Client: The target is an archaeal PUA domain-containing protein: MLGDLVRLRAVADYQFGRGAGDALFPSDATVEYSKNTGKPRHVEAGGALLASYRPNDGLFTLTIAGARRLLEGTGAPGYTVTILDDVVEAVEGGGNVFAKHVADAGEAIRPGDEVVVVNPGREVIAVGKALLTREEMLRFKTGAAVKVRRGRSRHR

The starting minibinder is: MEKEKLREFLEKLRDIRRKYFTSREFKKSKKGKRIKKILNKFVIEFINNPEKADEYKPLLKIFE

A model of the two together, with the target as the first chain:
């Protein structure tokens, strides 16, 4: 059982960078397993859902709470996409991030990655899937850069 | 011991992902989709069967 949390932390380190597993999944974290598959489904701590396991790729999606833990514990920009202040309201409500709204992005981001969208003050605004690399986000004048799954202000 | 094998294997997967997925166009390509499936399989297999990491490690050399 403890070995499962160690494995999940290692996957988080793979996905988000060194230290991510410890930041995202504290020692009191609990893992909910799927009754149908026996695989991890949810990781929770302190009454909050932090991450969900995706069976298709073996990686995590984050909740806003999970993203906050991750950012607070690592501070690393490698999984973050920084957006301009003037679009924060739209994005925190669930709107997608477009390339022209990206001020900066982590160098390690690859298309399909789970990313954390932040404002310039590094507050978590949203979580979602990167569609572009850093270089593409900064170079492209049009098109979506992050497909937002959840903004901090909307439940969707 | 098992933790070090875990870290080493996942570091290799991370290096492969960084090397190949340098554009949106590559990710959408036939080769990109194939490599993504292989990486997904290795991550899933390793989580569920970390003792088999030694069996998969030599196969990663096809990406070198």
């Amino acid at each position: 059982m403890l070995g499962d949390l160690v494995r999940l932390r290692a996957v988080a380190d793979y996905q988000f960078g060194r230290g991510a597993g410890d930041a995202l999944f504290p020692s009191d974290a609990t893992v909910e397993y799927s009754k149908n598959t026996g695989k991890p489904r949810h990781v929770e701590a302190g009454g909050a859902l932090l991450a969900s396991y995706r069976p298709n790729d073996g990686l995590f999606t984050l909740t806003i709470a999970g993203a906050r833990r991750l950012l607070e514990g690592t501070g690393a920009p490698g999984y973050t996409v920084t957006i301009l202040d003037d679009v924060v309201e739209a994005v925190e409500g669930g709107g997608n991030v477009f390339a022209k709204h990206v001020a900066d992005a982590g160098e390690a981001i690859r298309p399909g990655d789970e990313v954390v969208v932040v404002n310039p003050g590094r507050e978590v605004i949203a979580v979602g899937k990167a569609l572009l690399t850093r270089e593409e986000m900064l170079r492209f004048k049009t098109g979506a850069a992050v497909k937002v799954r959840r903004g901090r202000s909307r439940h969707r | 011991m098992e933790k070090e094998k875990l870290r080493e294997f996942l570091e290799k997967l991370r290096d492969i992902r960084r090397k190949y997925f340098t554009s949106r166009e590559f990710k959408k390509s036939k080769k990109g989709k194939r490599i993504k499936k292989i990486l997904n399989k290795f991550v899933i297999e390793f989580i569920n069967n970390p003792e088999k990491a030694d069996e998969y490690k030599p196969l990663l050399k096809i990406f070198e």

Consultant: All the structures and binding changes here are computed predictions, with nothing measured in a lab.

Client: Does the L10P candidate outperform the starting design at binding?

Consultant: No, they are predicted to perform alike. Leu10, in the binder's first helix, rests against the target's Ala10 and Tyr14. Proline keeps both contacts and adds Asp13. It often strains a helix, but no net penalty shows here. The starting design remains the parent.

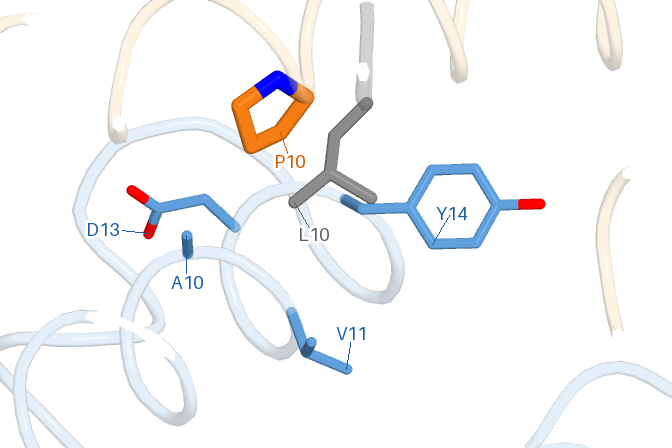
L10P, with the old side chain gray, the new one orange, and target residues Ala10, Val11, Asp13 and Tyr14 blue. Only one of the repeated predictions is pictured each time, with dashes for its possible hydrogen bonds; the description keeps to bonds found in a majority of the models.

Client: In which direction does E25Q push binding?

Consultant: Nowhere; predicted binding stays put. Glu25, in the binder's second helix, only grazes the target's Glu136, and glutamine finds no lasting partner. Any repulsion between the two acids is probably too weak to matter.

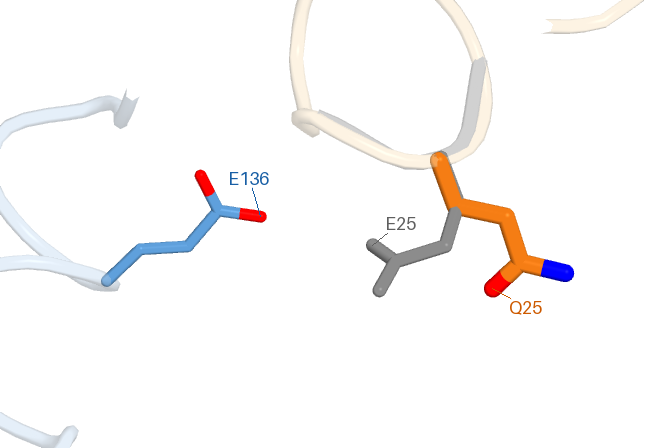
E25Q beside the target's Glu136.

Client: If we swap in L13A, does the binder hold on any differently?

Consultant: Not really; the modelled hold is the same. This first-helix position lies against the target's Tyr14 as either leucine or alanine, which suggests that the extra bulk is dispensable.

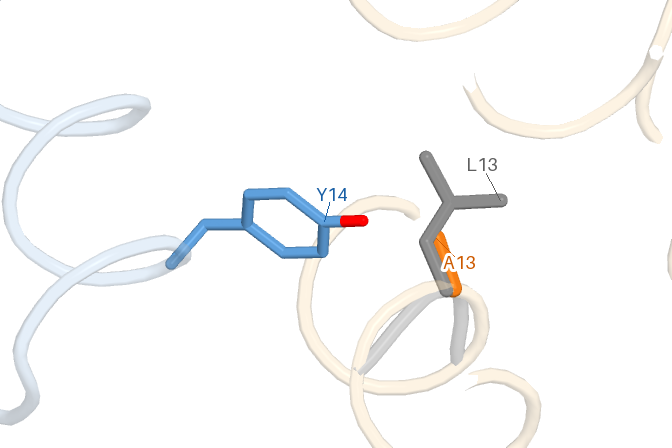
L13A next to the target's Tyr14.

Client: Would E25H be worth keeping for binding purposes?

Consultant: Not especially; computed binding barely changes. Like glutamine, histidine gives up the faint contact with the target's Glu136 and makes no steady replacement. Binder position 25 seems to contribute little.

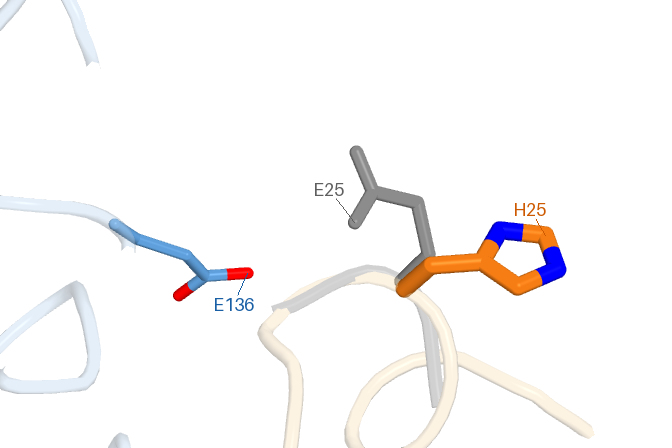
E25H with the target's Glu136.

Client: If the binder carried R18V, would binding get stronger?

Consultant: No, it is expected to stay about the same. The binder's Arg18, in the first helix, hydrogen-bonds through its backbone to the target's Arg110. Valine preserves that bond and adds a contact with the target's Ala108, without evident benefit.

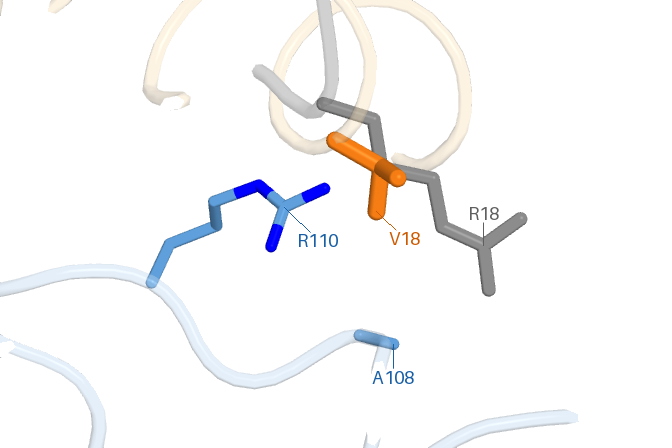
R18V near the target's Ala108 and Arg110.

Client: Would R14F hurt the binder's grip?

Consultant: Yes, it weakens predicted binding. From the first helix, the binder's Arg14 hydrogen-bonds to the target backbone at Asp13 and Tyr14 while leaning on Tyr14. Phenylalanine still meets Tyr14 and reaches the target's Ala108, but its ring cannot donate those hydrogen bonds. That loss is the likely cost, and Arg14 stays.

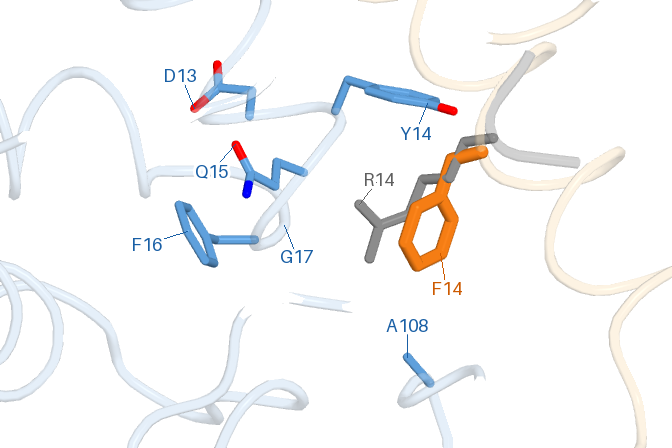
R14F with target residues Asp13 through Gly17 and Ala108.

Client: Does F21H bind better than the parent?

Consultant: No, the two are modelled as comparable. The binder's Phe21, in the loop after the first helix, lies against the target's Arg110 and hydrogen-bonds to it using its own backbone. Histidine does both too, so either ring appears to serve.

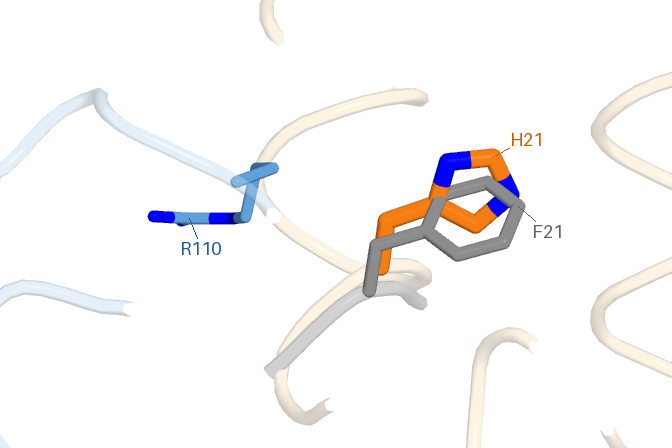
F21H against the target's Arg110.

Client: Which way does K3Q move binding?

Consultant: Neither way, by prediction. Lys3 sits near the start of the binder's first helix with no stable target contact, and glutamine makes none either.

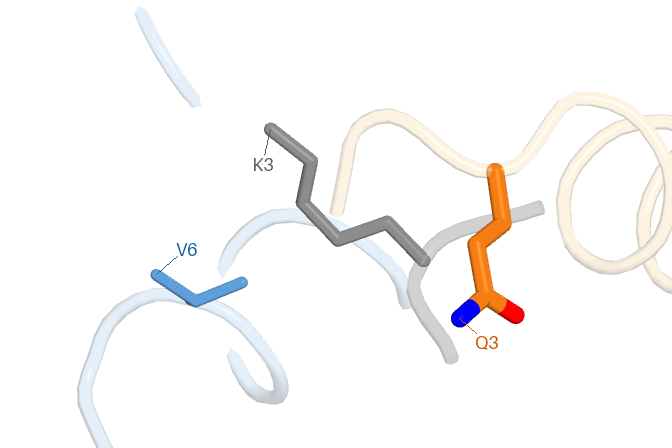
K3Q near the target's Val6.

Client: With N40I swapped in, is the hold any different?

Consultant: Not really; it is computed to be as before. Asn40, in the binder's third helix, sits against the target's Asp57, as does isoleucine. A nonpolar side chain presumably has little extra to offer an acidic neighbour.

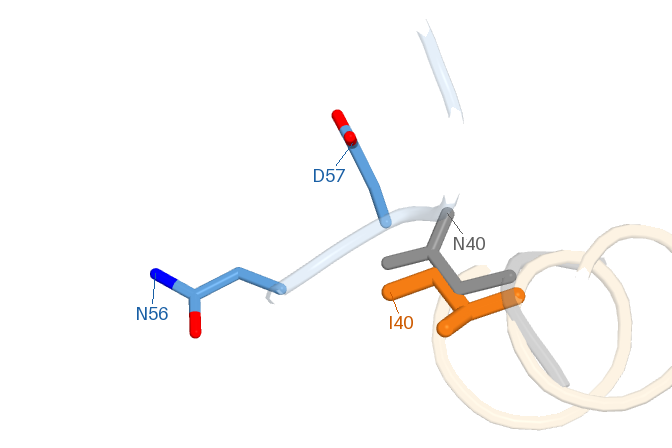
N40I beside the target's Asn56 and Asp57.

Client: Would L6F and L13K together be worth adopting?

Consultant: No, predicted binding declines. In the binder's first helix, Leu6 touches the target's Ala10, whereas phenylalanine has no steady contact. Lysine replacing Leu13 only brushes the target's Tyr14. Both mutations erode nonpolar packing, so either could be responsible, and neither is kept.

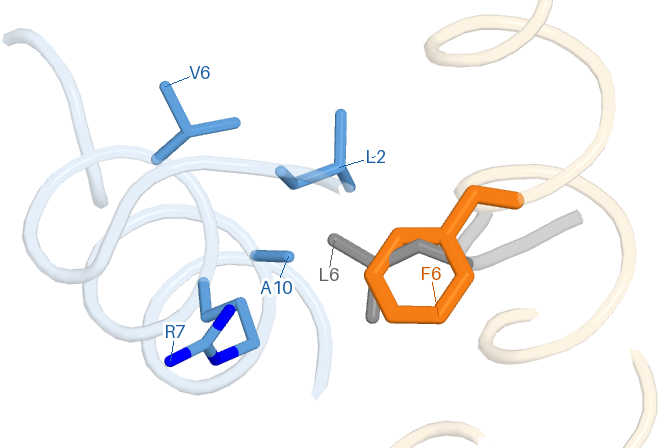
L6F with the target's Leu2, Val6, Arg7 and Ala10.

Client: Would a binder carrying K27Y bind more strongly?

Consultant: Yes, it is predicted to. Lys27, in the binder's second helix, rests on the target's Pro111, and tyrosine covers both Pro111 and Gly112. A flat aromatic ring plausibly suits the proline ring and the exposed backbone of glycine. Elsewhere, the binder's Ile47 shifts from the target's Tyr53 and Gly58 to its Arg7. This candidate becomes the parent.

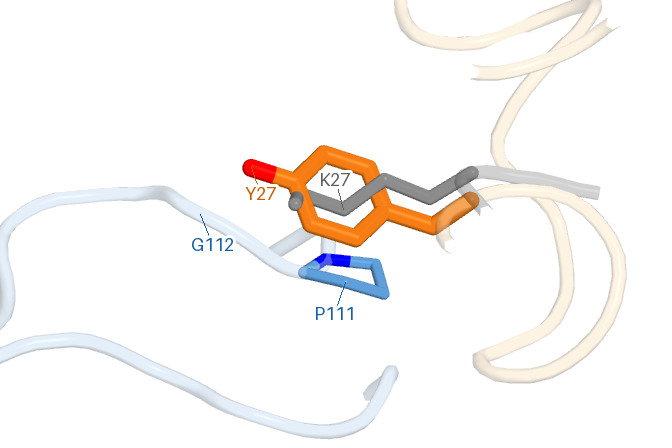
K27Y against the target's Pro111 and Gly112.

Client: Would R24K loosen the grip?

Consultant: No, binding is expected to hold steady. Arg24, in the binder's second helix, contacts the target's Leu132 and makes a backbone hydrogen bond to Glu136. Lysine, also long and positive, does the same, so the parent is unchanged.

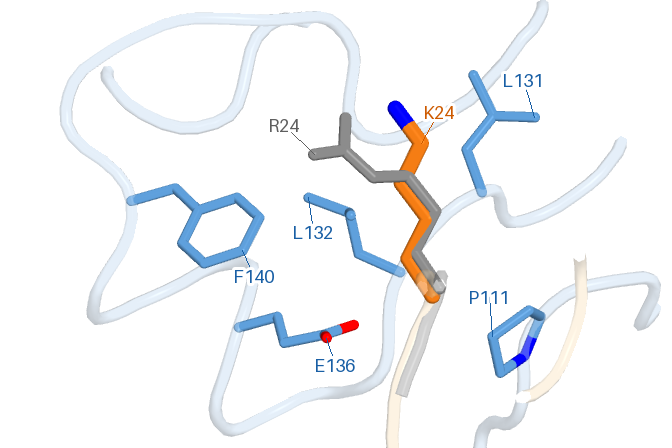
R24K among the target's Pro111, Leu131, Leu132, Glu136 and Phe140.

Client: Does the V43M candidate outperform the parent?

Consultant: No, their predicted binding is alike. In this parent, third-helix Val43 only skims the target's Tyr14, Asp57, Gly58 and Leu59. The longer methionine settles against the target's Val11 and Tyr14. The contacts don't explain why closer packing brings no gain.

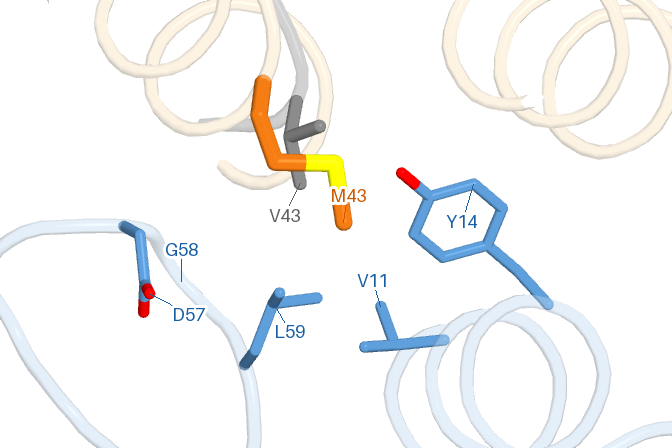
V43M with the target's Val11, Tyr14, Asp57, Gly58 and Leu59.

Client: In which direction do K3E and R17K together push binding?

Consultant: Upward, in the predictions. Both lie in the binder's first helix. Glu3 nestles against the target's Leu2 and Val6, which Lys3 hardly reaches. Lys17 keeps arginine's salt bridge to the target's Asp113 but loses its hydrogen bond to the Pro111 backbone. The binder's Arg7 also gains contact with the target's Ala10 and a salt bridge to Asp13. The start of the helix may therefore seat better, though neither mutation can be credited alone. Both enter the parent.

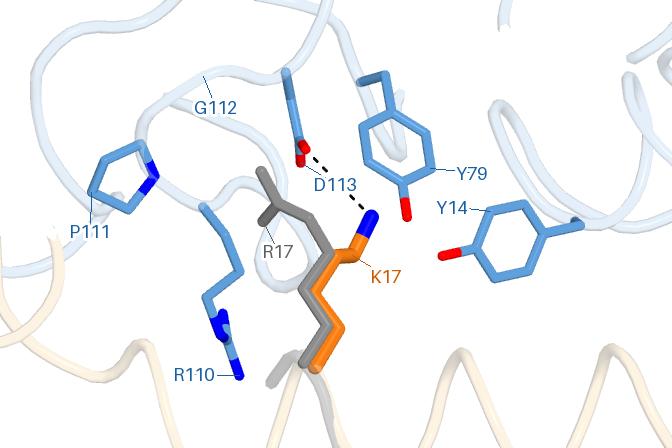
R17K with the target's Tyr14, Tyr79 and Arg110 through Asp113.

Client: If we swap in T22R, does the hold change?

Consultant: Not really; modelled binding is as before. Thr22, in a binder loop, is only just within reach of the target's Thr133, and arginine engages it no further despite its length.

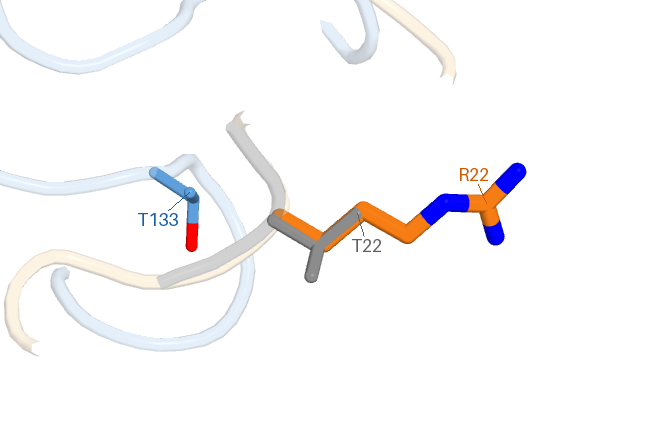
T22R near the target's Thr133.

Client: Would R18W with E51M be worth keeping?

Consultant: Not especially; predicted binding hardly moves. Tryptophan retains the binder's contacts with the target's Arg110, and adds packing against Ala108 and a hydrogen bond to its backbone. In a binder loop, methionine loses Glu51's slight contact with the target's Met1. The binder's Leu13 and Ile47 also let go of the target's Tyr14 and Gly58, respectively. Gains and losses may cancel, and the parent stays.

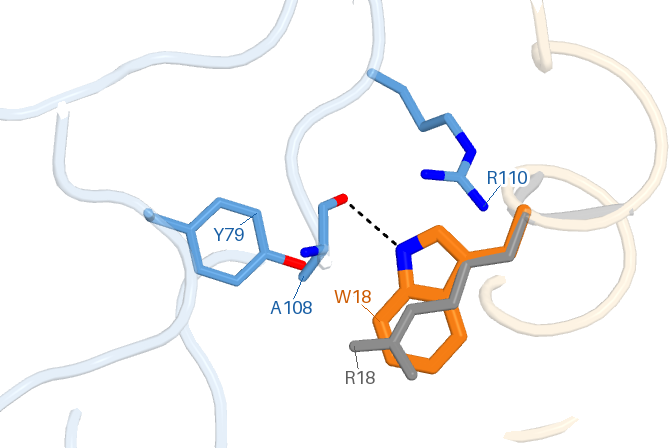
R18W with the target's Tyr79, Ala108 and Arg110.

Client: If the binder carried R18L, would binding strengthen?

Consultant: Yes, computed binding gets stronger. Leucine keeps arginine's packing and backbone hydrogen bond with the target's Arg110 and adds Ala108, while the binder's Arg14 gains a hydrogen bond to the target's Tyr14 backbone. Valine and tryptophan also reach Ala108, so that contact alone is no explanation. Leucine's intermediate size may fit better, although the valine candidate has a different parent and tryptophan comes with another mutation. R18L is carried forward.

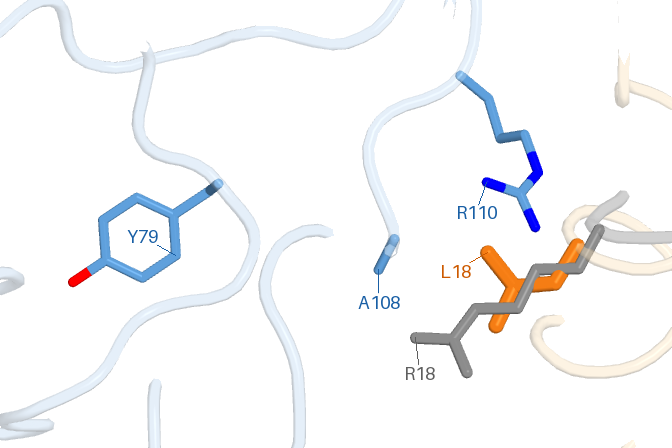
R18L with the target's Tyr79, Ala108 and Arg110.

Client: Would L6A plus Y27R hurt the grip?

Consultant: Yes, the pair weakens predicted binding. Alanine loses the contacts that the binder's Leu6 makes with the target's Leu2, Arg7 and Ala10. Arginine at binder position 27 keeps the target's Pro111 but drops Gly112, and the binder's nearby Arg24 loses the target's Leu132 and Glu136. Either site could account for the decline, and neither mutation is kept.

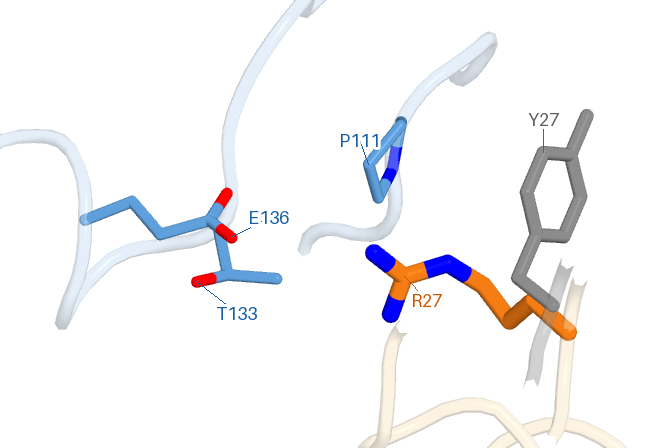
Y27R, with the old binder laid onto the new pose, near the target's Pro111, Thr133 and Glu136.

Client: Does R24K with N48D outperform the parent?

Consultant: No, they are predicted to perform alike. Lysine again preserves the contacts with the target's Leu132 and Glu136. In the binder's third helix, Asp48 turns asparagine's hydrogen bond to the target's Lys39 into a salt bridge. Meanwhile the binder's Leu6 loses the target's Arg7 and Ala10, which may offset any benefit. The parent stands.

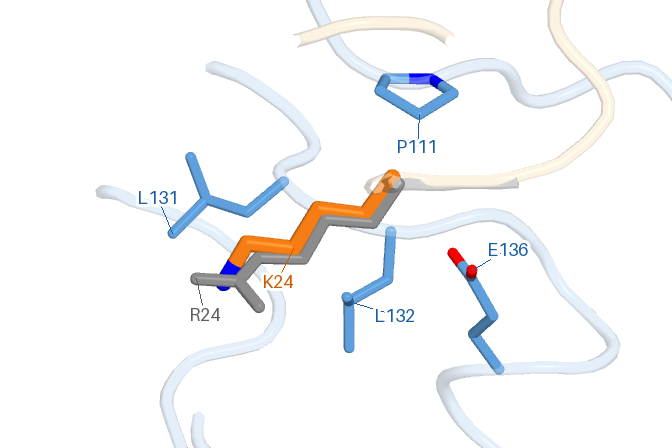
R24K beside the target's Pro111, Leu131, Leu132 and Glu136.

Client: Which design comes out best overall?

Consultant: The one carrying K3E, R17K, R18L and K27Y. It is predicted to bind far better than the start, with a confidently modelled interface: MEEEKLREFLEKLRDIKLKYFTSREFYKSKKGKRIKKILNKFVIEFINNPEKADEYKPLLKIFE

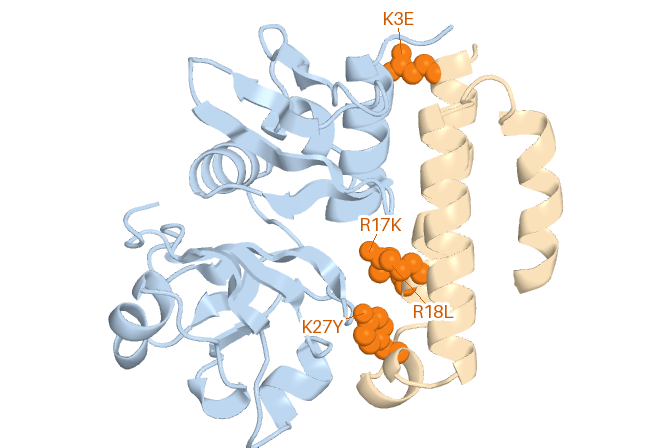
The final complex, with the target pale blue, the binder pale orange, and the side chains changed by K3E, R17K, R18L and K27Y as orange spheres.

Client: What does this target want from a binder?

Consultant: The predictions favor a first helix that combines nonpolar packing with polar anchors. The binder's Leu6, Leu10 and Leu13 cover the target surface around Ala10, Val11 and Tyr14, and its Arg14 donates a hydrogen bond to the target backbone. Salt bridges join the binder's Arg7, Glu11 and Lys17 to the target's Asp13, Arg18 and Asp113, respectively. The binder's Glu3 and Lys17 are favored as a pair.

Along the target's stretch from Ala108 to Gly112, the predictions favor leucine at binder position 18 and tyrosine at 27, each supported by a single mutation, and accept phenylalanine or histidine at 21. Arginine or lysine serves at 24. The binder's Val43, Ile44 and Ile47 supply further nonpolar contact around the target's Val11, Tyr53 and Gly58.

The predictions argue against phenylalanine at binder position 14, and against L6F with L13K or L6A with Y27R. Both pairs remove Leu6, which suggests keeping it without proving it the cause. The mutations tried at the fringe, at binder positions 22 and 25, offer no predicted gain.